A tryptophan, set in a helix among charged side chains, marks the site on exonuclease SbcC addressed here by a 94-residue minibinder. All structures and outcomes below were computed, and none was tested by experiment.

Target sequence: MEVAATPLEQRLARLVVKNEVGLGGLASADQALAFALVWRVLPAGTTHSEPGINAQLKAALSGAAAWLDVDHVELRRWLVDSGWLWRDGWGREYRRVEPEGLTAEQGELAAALQALDAEAWVAGQRRRHQAAREQRRRLHAHGGQAA

Starting binder: DLERRIEEFRRRIREAARELERAREEFRRERLSRRQREEAERLLGRMKSEVGFVEDSLRELEQGEGEPEDVEKHFRRFEELRRQVQEIFRRARQ

Predicted complex (target, then binder):
Amino acid sequence: MEVAATPLEQRLARLVVKNEVGLGGLASADQALAFALVWRVLPAGTTHSEPGINAQLKAALSGAAAWLDVDHVELRRWLVDSGWLWRDGWGREYRRVEPEGLTAEQGELAAALQALDAEAWVAGQRRRHQAAREQRRRLHAHGGQAA
Amino acid sequence: DLERRIEEFRRRIREAARELERAREEFRRERLSRRQREEAERLLGRMKSEVGFVEDSLRELEQGEGEPEDVEKHFRRFEELRRQVQEIFRRARQ
């Protein structure tokens, strides 16, 4: 069954199949997609202690965001600095910024990702990518005999 | 042995903070083209971020929740950024 992917989904799909991607080296649009993806998998409406948000970010880095090469410390700071994660002045409380608190551009990304089962979607993209690489490898092995 | 590594990291953080401040002072003195200025400013901002990441990673290590490798990673990234900034300044002097 063929389902048309939005331009954002297509761009995100190309991004999540990579490995060991550092945030500092990404173009701004790709950074925003990475942040939106992490934001999408964080629990809405929940206030976290610092250890609590660390646990959530570590879970994201083991799941939907496993393709990133960052630790939870860097990710947390990037999300706070970019306006995706709220932090009180003392670092005691953290919350996922509600859609109403996002910029218009961030809200568009958040809305686009709302329909995705992000963990399953990313896993599917990576599985399909790996299958295509394996098939290409098999074709080269057979074609190598002809060469 | 962890305690020794933590004290070593504390010393290196102070050194990194001083290196950042020296680089910022040099940035203010250098005659840079617009492109060089924009690039150096971006790199200095990333250096400042890495000092913060080192500090937070060390705090977690002190609390028994982190790994020394997390701290080392951010020190390595700081040093790479510092070298890039120094190269911009070196070229500007020629």

The binder faced the target with its second helix (including positions 42 to 63) and its third (including 70 to 84). Each design was made from, and compared with, the best so far, called the template.

## Design 1: binder positions 56 and 60

Glutamine in place of Asp56 and methionine in place of Glu60, both in the second helix, were predicted to weaken binding. Asp56 had formed salt bridges with target Arg76 and Arg77, while Glu60 had paired with Arg76 and hydrogen-bonded to target Asn54 and His72. Neutral side chains cannot form such ion pairs, and no reliable complex emerged.

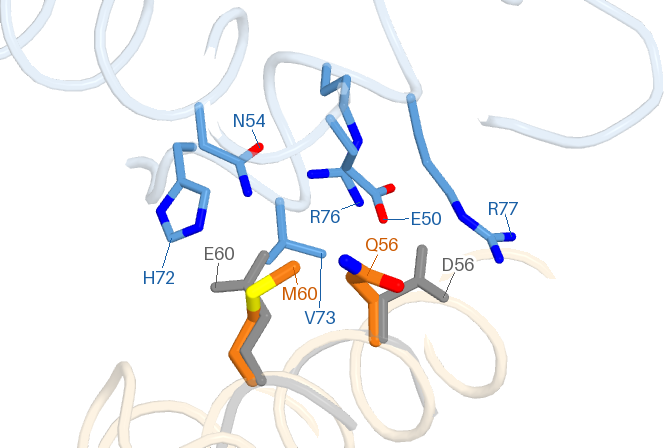
Gln56 and Met60 overlaid on the template's pose near target Arg76 and Arg77, with old side chains gray, new ones orange and target residues blue. Throughout, dashed lines are the polar contacts of just the one model drawn; some don't hold up in repeat predictions, and the text doesn't count them.

## Design 2: binder positions 52 and 74

With glutamate in place of Gly52 and asparagine in place of His74, the binder was predicted to bind more weakly. Gly52 had only grazed target Arg77, whereas His74, in the third helix, had hydrogen-bonded to Asp71 in a target loop. The new pose was too uncertain to show which replacement mattered.

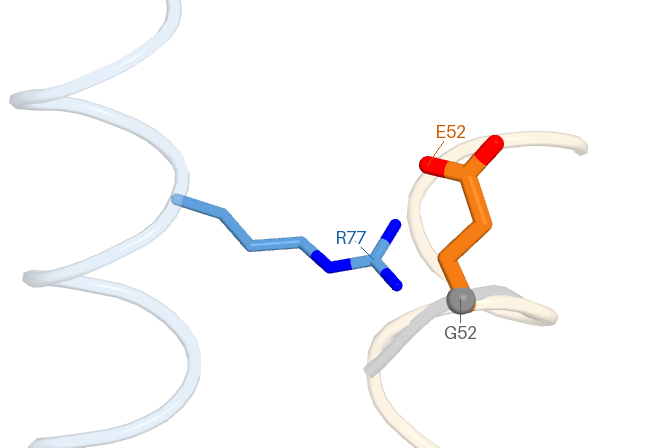
Glutamate in place of Gly52, overlaid on the template's pose beside target Arg77.

## Design 3: binder positions 60 and 77

Aspartate in place of Glu60 and leucine in place of Arg77 were expected to reduce affinity. Aspartate keeps the charge but has less reach, and leucine cannot reproduce the binder arginine's salt bridge to target Glu74. Either might have contributed, but the binder could not be placed with confidence.

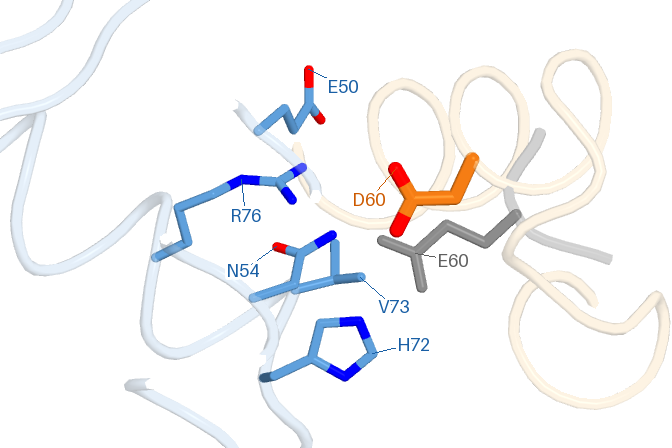
Aspartate in place of Glu60, with target Asn54, His72 and Arg76.

## Design 4: binder positions 56 and 60

Glycine in place of Asp56, together with tyrosine in place of Glu60, was predicted to be deleterious. Both acids facing the target's arginines were again removed, and glycine also tends to destabilize helices. No dependable pose was found.

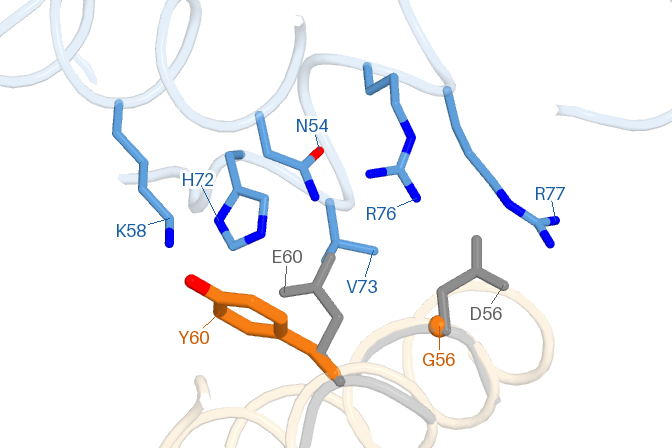
Gly56 and Tyr60 overlaid on the template's pose near target His72, Arg76 and Arg77.

## Design 5: binder positions 73 and 77

In the third helix, tyrosine in place of Lys73 and histidine in place of Arg77 were predicted to be harmful. The lysine had brushed target Asp71, and the arginine had paired with target Glu74. The docking became uncertain, perhaps because positive charge was withdrawn from this acidic patch.

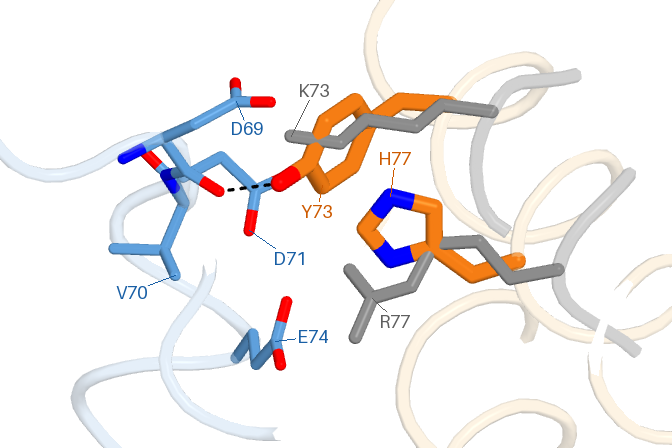
Tyr73 and His77 of the binder, with target Asp69, Asp71 and Glu74.

## Design 6: binder positions 53 and 77

Histidine in place of Phe53 and tyrosine in place of Arg77 were predicted to weaken binding. Phe53 had rested against target Val73, Glu74 and Arg77, a surface that probably suits polar histidine less well. Binder position 77 also lost its charge, and no trustworthy pose remained to separate the effects.

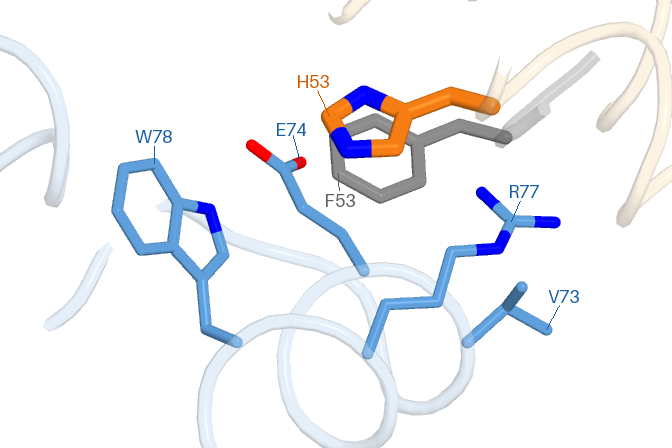
Histidine in place of Phe53, with target Val73, Glu74, Arg77 and Trp78.

## Design 7: binder positions 46 and 53

Tyrosine in place of Arg46 and isoleucine in place of Phe53 were predicted to strengthen binding. The arginine had scarcely reached target Gly24, but the tyrosine lay against Gly24 and Trp78 and hydrogen-bonded to target Gln31, making use of both ring and hydroxyl. Ile53 kept the phenylalanine's packing partners. The new contacts suggested a role for Tyr46, although it was not tested alone. This design became the template.

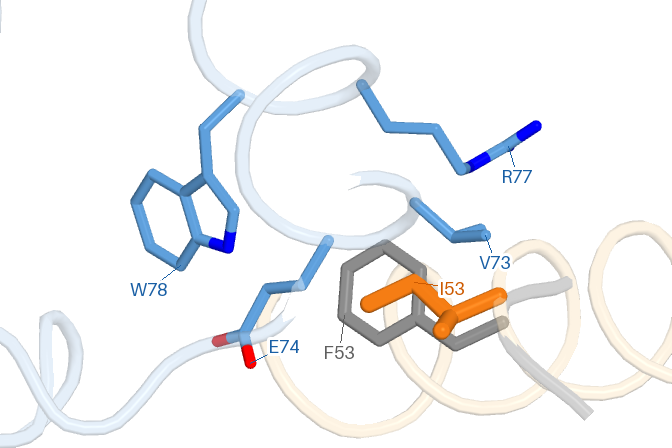
Isoleucine in place of Phe53, with target Val73, Glu74, Arg77 and Trp78.

## Design 8: binder positions 50 and 63

Tyrosine in place of Glu50 and arginine in place of Gln63 were expected to enhance affinity greatly. The binder's glutamate had sat close to the like charge of target Glu74, whereas tyrosine packed against that residue and hydrogen-bonded to it. Farther along the helix, Gln63 had lacked a stable partner, and arginine formed a salt bridge with the target's own Glu50. Relief of repulsion and the new ion pair plausibly both contributed, and both replacements were carried forward.

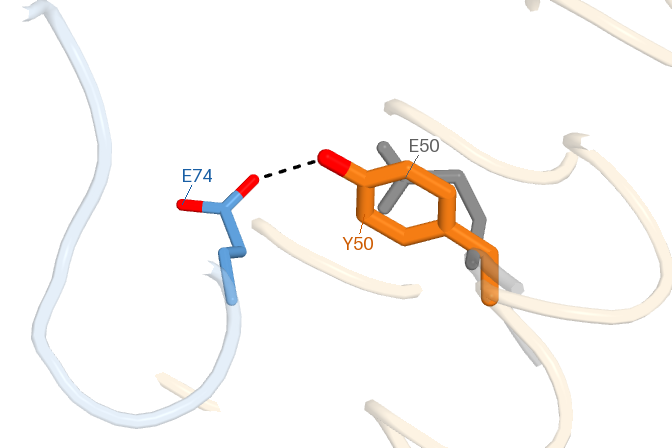
Tyrosine in place of binder Glu50, beside target Glu74.

## Design 9: binder positions 60 and 63

A binder with phenylalanine in place of Glu60 and tyrosine in place of Arg63 was predicted to bind more weakly. Phe60 packed against target Glu50, Asn54, Val73 and Arg76 but gave up the glutamate's polar bonds. Tyr63 hardly reached target Glu50, the arginine's former partner. Added packing apparently did not repay these losses.

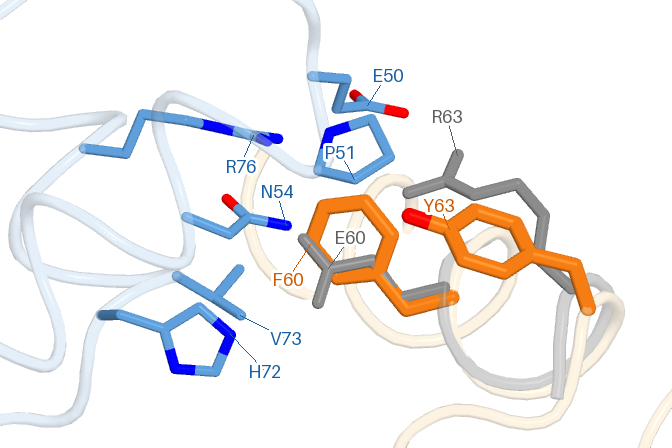
Phe60 and Tyr63, with target Glu50, Asn54, Val73 and Arg76.

## Design 10: binder positions 50 and 53

Methionine in place of Tyr50 and lysine in place of Ile53 were predicted to be highly deleterious. Methionine lacks the hydroxyl that had bonded to target Glu74, and lysine brought positive charge to where isoleucine had packed against target Arg77. These explanations remained tentative, since no credible complex was obtained.

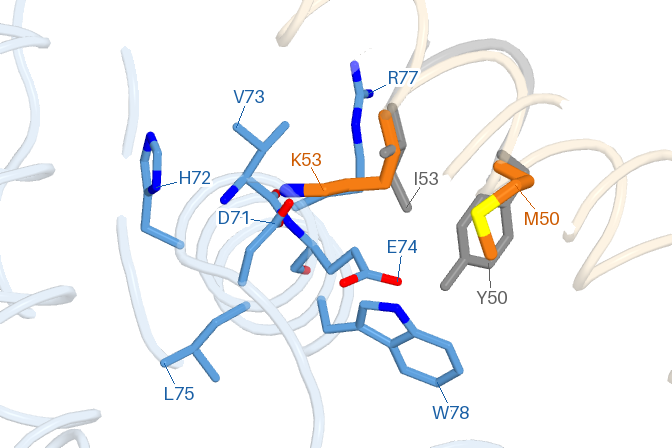
Met50 and Lys53 overlaid on the template's pose near target Glu74, Arg77 and Trp78.

## Design 11: binder positions 49 and 77

Threonine in place of Ser49 and lysine in place of Arg77 were predicted to be beneficial. Serine had only skimmed target Arg77 and Asp81. Threonine, larger by a methyl group, packed against both and against Trp78, and hydrogen-bonded to Asp81. Binder Lys77 kept the salt bridge to target Glu74 and traded the one to target Asp69 for a hydrogen bond to its backbone. The pair entered the template.

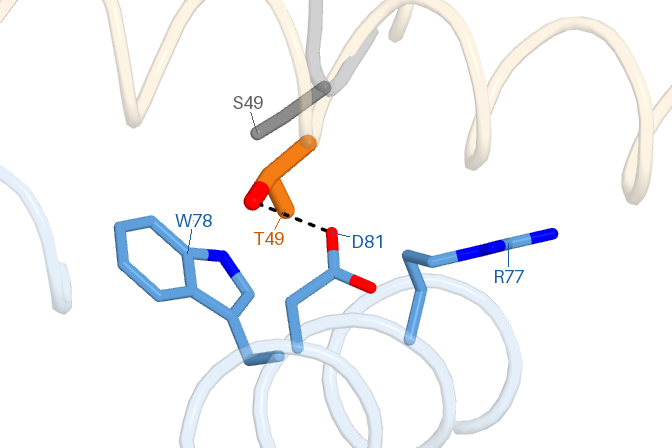
Threonine in place of Ser49, with target Arg77, Trp78 and Asp81.

## Design 12: binder positions 50 and 60

Methionine in place of Tyr50, now with leucine in place of Glu60, was expected to reduce affinity sharply. Tyrosine had packed against target Glu74 and Trp78, but methionine made only glancing contact with Glu74. Leucine exchanged the glutamate's polar bonds for packing against target Glu50. Nearby, binder Tyr46 lost its bond to target Gln31 and Thr49 lost some packing, suggesting a wider disturbance.

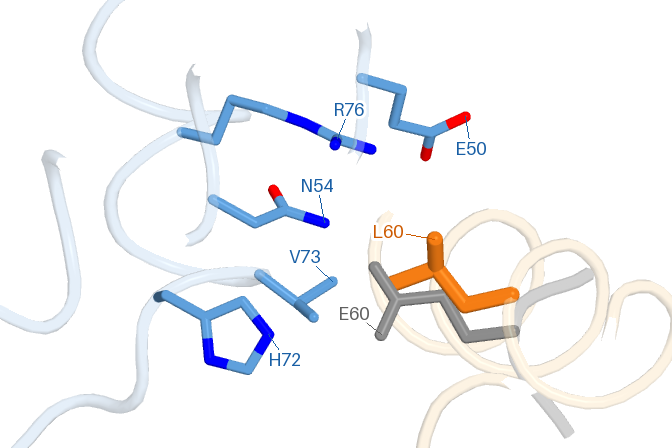
Leucine in place of Glu60, with target Glu50, Asn54, His72 and Arg76.

## Design 13: binder positions 59 and 63

Isoleucine in place of Arg59 and lysine in place of Arg63 were predicted to be neutral. Arg59 had paired with target Glu50 but also lay near target Arg76 and Arg87, so losing its contacts may have removed attraction and repulsion alike. Lys63 preserved the salt bridge to target Glu50. The template was retained.

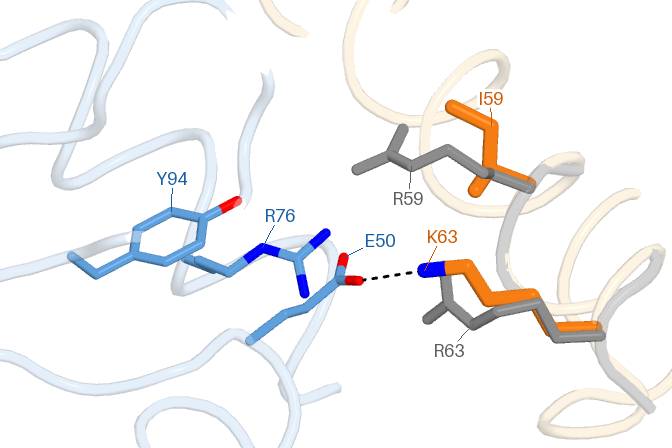
Ile59 and Lys63, with target Glu50, Arg76 and Tyr94.

## Design 14: binder positions 60 and 77

Leucine in place of Glu60 and arginine in place of Lys77 were predicted to be harmless, and the template stood. Leucine shed the glutamate's polar bonds but also its repulsion from target Glu50. The arginine regained a salt bridge to target Asp69, and binder Lys73 gained one to target Glu74, possibly in compensation. This tolerance of leucine pointed to the loss of Tyr50 as the main fault in design 12.

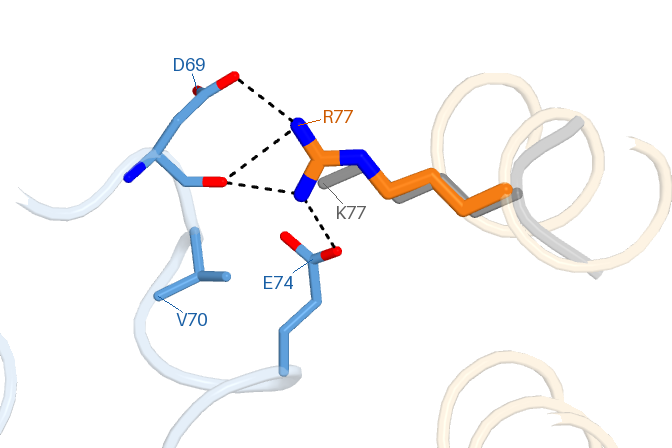
Arginine in place of binder Lys77, with target Asp69 and Glu74.

## Design 15: binder positions 56 and 74

Glutamate in place of Asp56 and phenylalanine in place of His74 were predicted to weaken binding severely. Glu56 kept the salt bridges to target Arg76 and Arg77 and added one to Arg87. Phe74, however, could only pack against target Asp71, where histidine had hydrogen-bonded, and binder Lys77 lost its bond to the target's Asp69 backbone. A nonpolar ring against this acidic loop seemed the likelier cause.

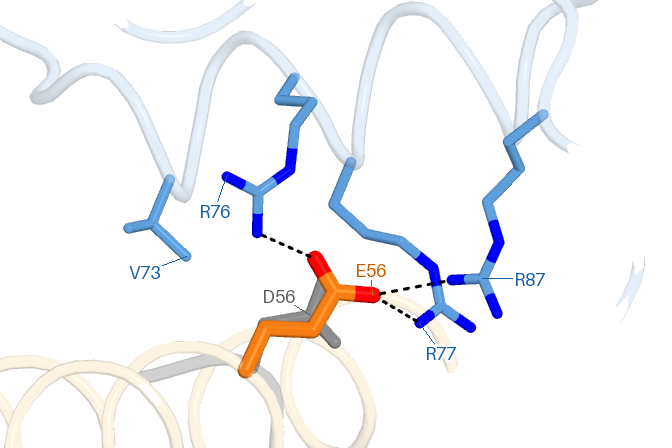
Glutamate in place of Asp56, with target Arg76, Arg77 and Arg87.

## Design 16: binder positions 50 and 84

With isoleucine in place of Tyr50 and arginine in place of Gln84, the design was predicted to bind more weakly. Position 84, in the third helix, made no lasting contact with either side chain. Isoleucine lost the tyrosine's hold on target Glu74 and Trp78, while binder Tyr46 and Thr49 lost their hydrogen bonds. As in design 12, Tyr50 appeared to support its neighbors.

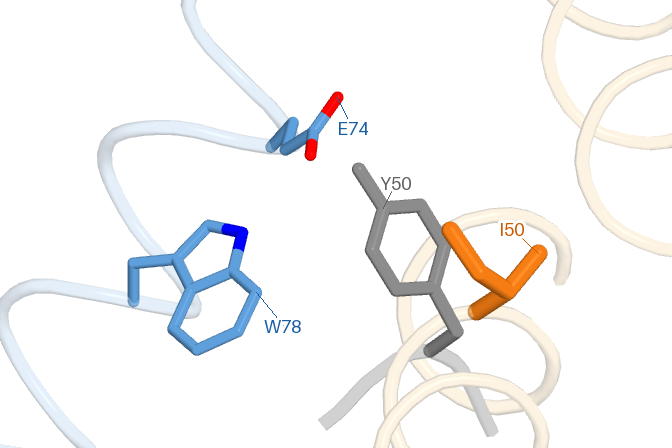
Isoleucine in place of Tyr50, with target Glu74 and Trp78.

## Design 17: binder positions 42 and 60

Histidine in place of Arg42 and tyrosine in place of Glu60 were predicted to be very harmful. The arginine had hydrogen-bonded to the backbone of target Gly24, while the shorter histidine merely grazed target Ser28. Tyr60 hydrogen-bonded to target Glu50, Asn54 and Arg76 but lost the salt bridge and the bond to His72. These contacts did not fully explain so large an effect.

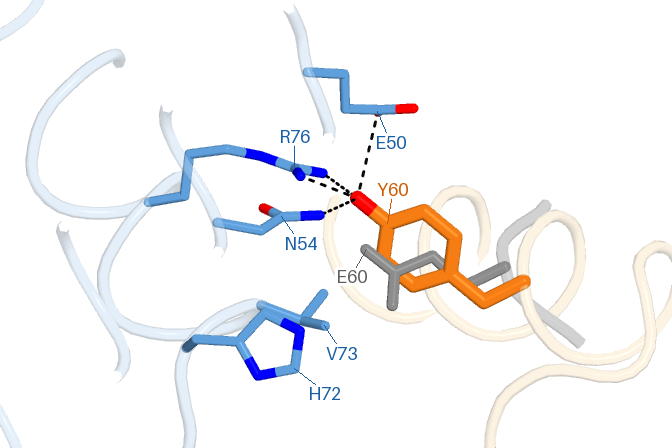
Tyrosine in place of Glu60, with target Glu50, Asn54, His72 and Arg76.

## What the predictions favor

Design 11 was the best overall. It had a confidently modelled interface and was predicted to bind far more tightly than the starting binder, from which it differed by Tyr46, Thr49, Tyr50, Ile53, Arg63 and Lys77.

Final binder: DLERRIEEFRRRIREAARELERAREEFRRERLSRRQREEAERLLGYMKTYVGIVEDSLRELERGEGEPEDVEKHFRKFEELRRQVQEIFRRARQ

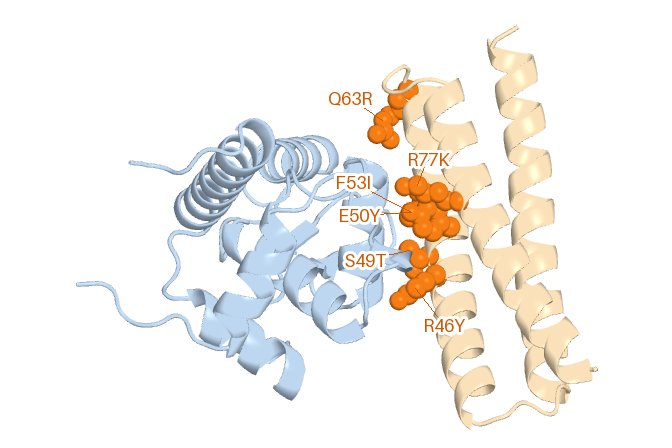
The final complex, with the target pale blue, the binder pale orange and side chains that differ from the start as orange spheres.

Around target Trp78, the predictions favored binder side chains that both pack and hydrogen-bond: tyrosine at 46, threonine at 49 and especially tyrosine at 50, with nonpolar isoleucine beside them at 53. Complementary polar groups surrounded this core. On the binder, these were aspartate at 56 facing the target's arginines, arginine or lysine at 63 and 77 facing its acids, histidine at 74 for target Asp71, and arginine at 42 for the Gly24 backbone.

Binder Arg59 appeared dispensable, and position 60 accepted glutamate or, alongside arginine at 77, leucine. Because replacements came in pairs, these assignments remain inferences. The predictions argued against an acid or an aliphatic side chain at binder position 50, an aromatic ring at 60, and the loss of positive charge at 77.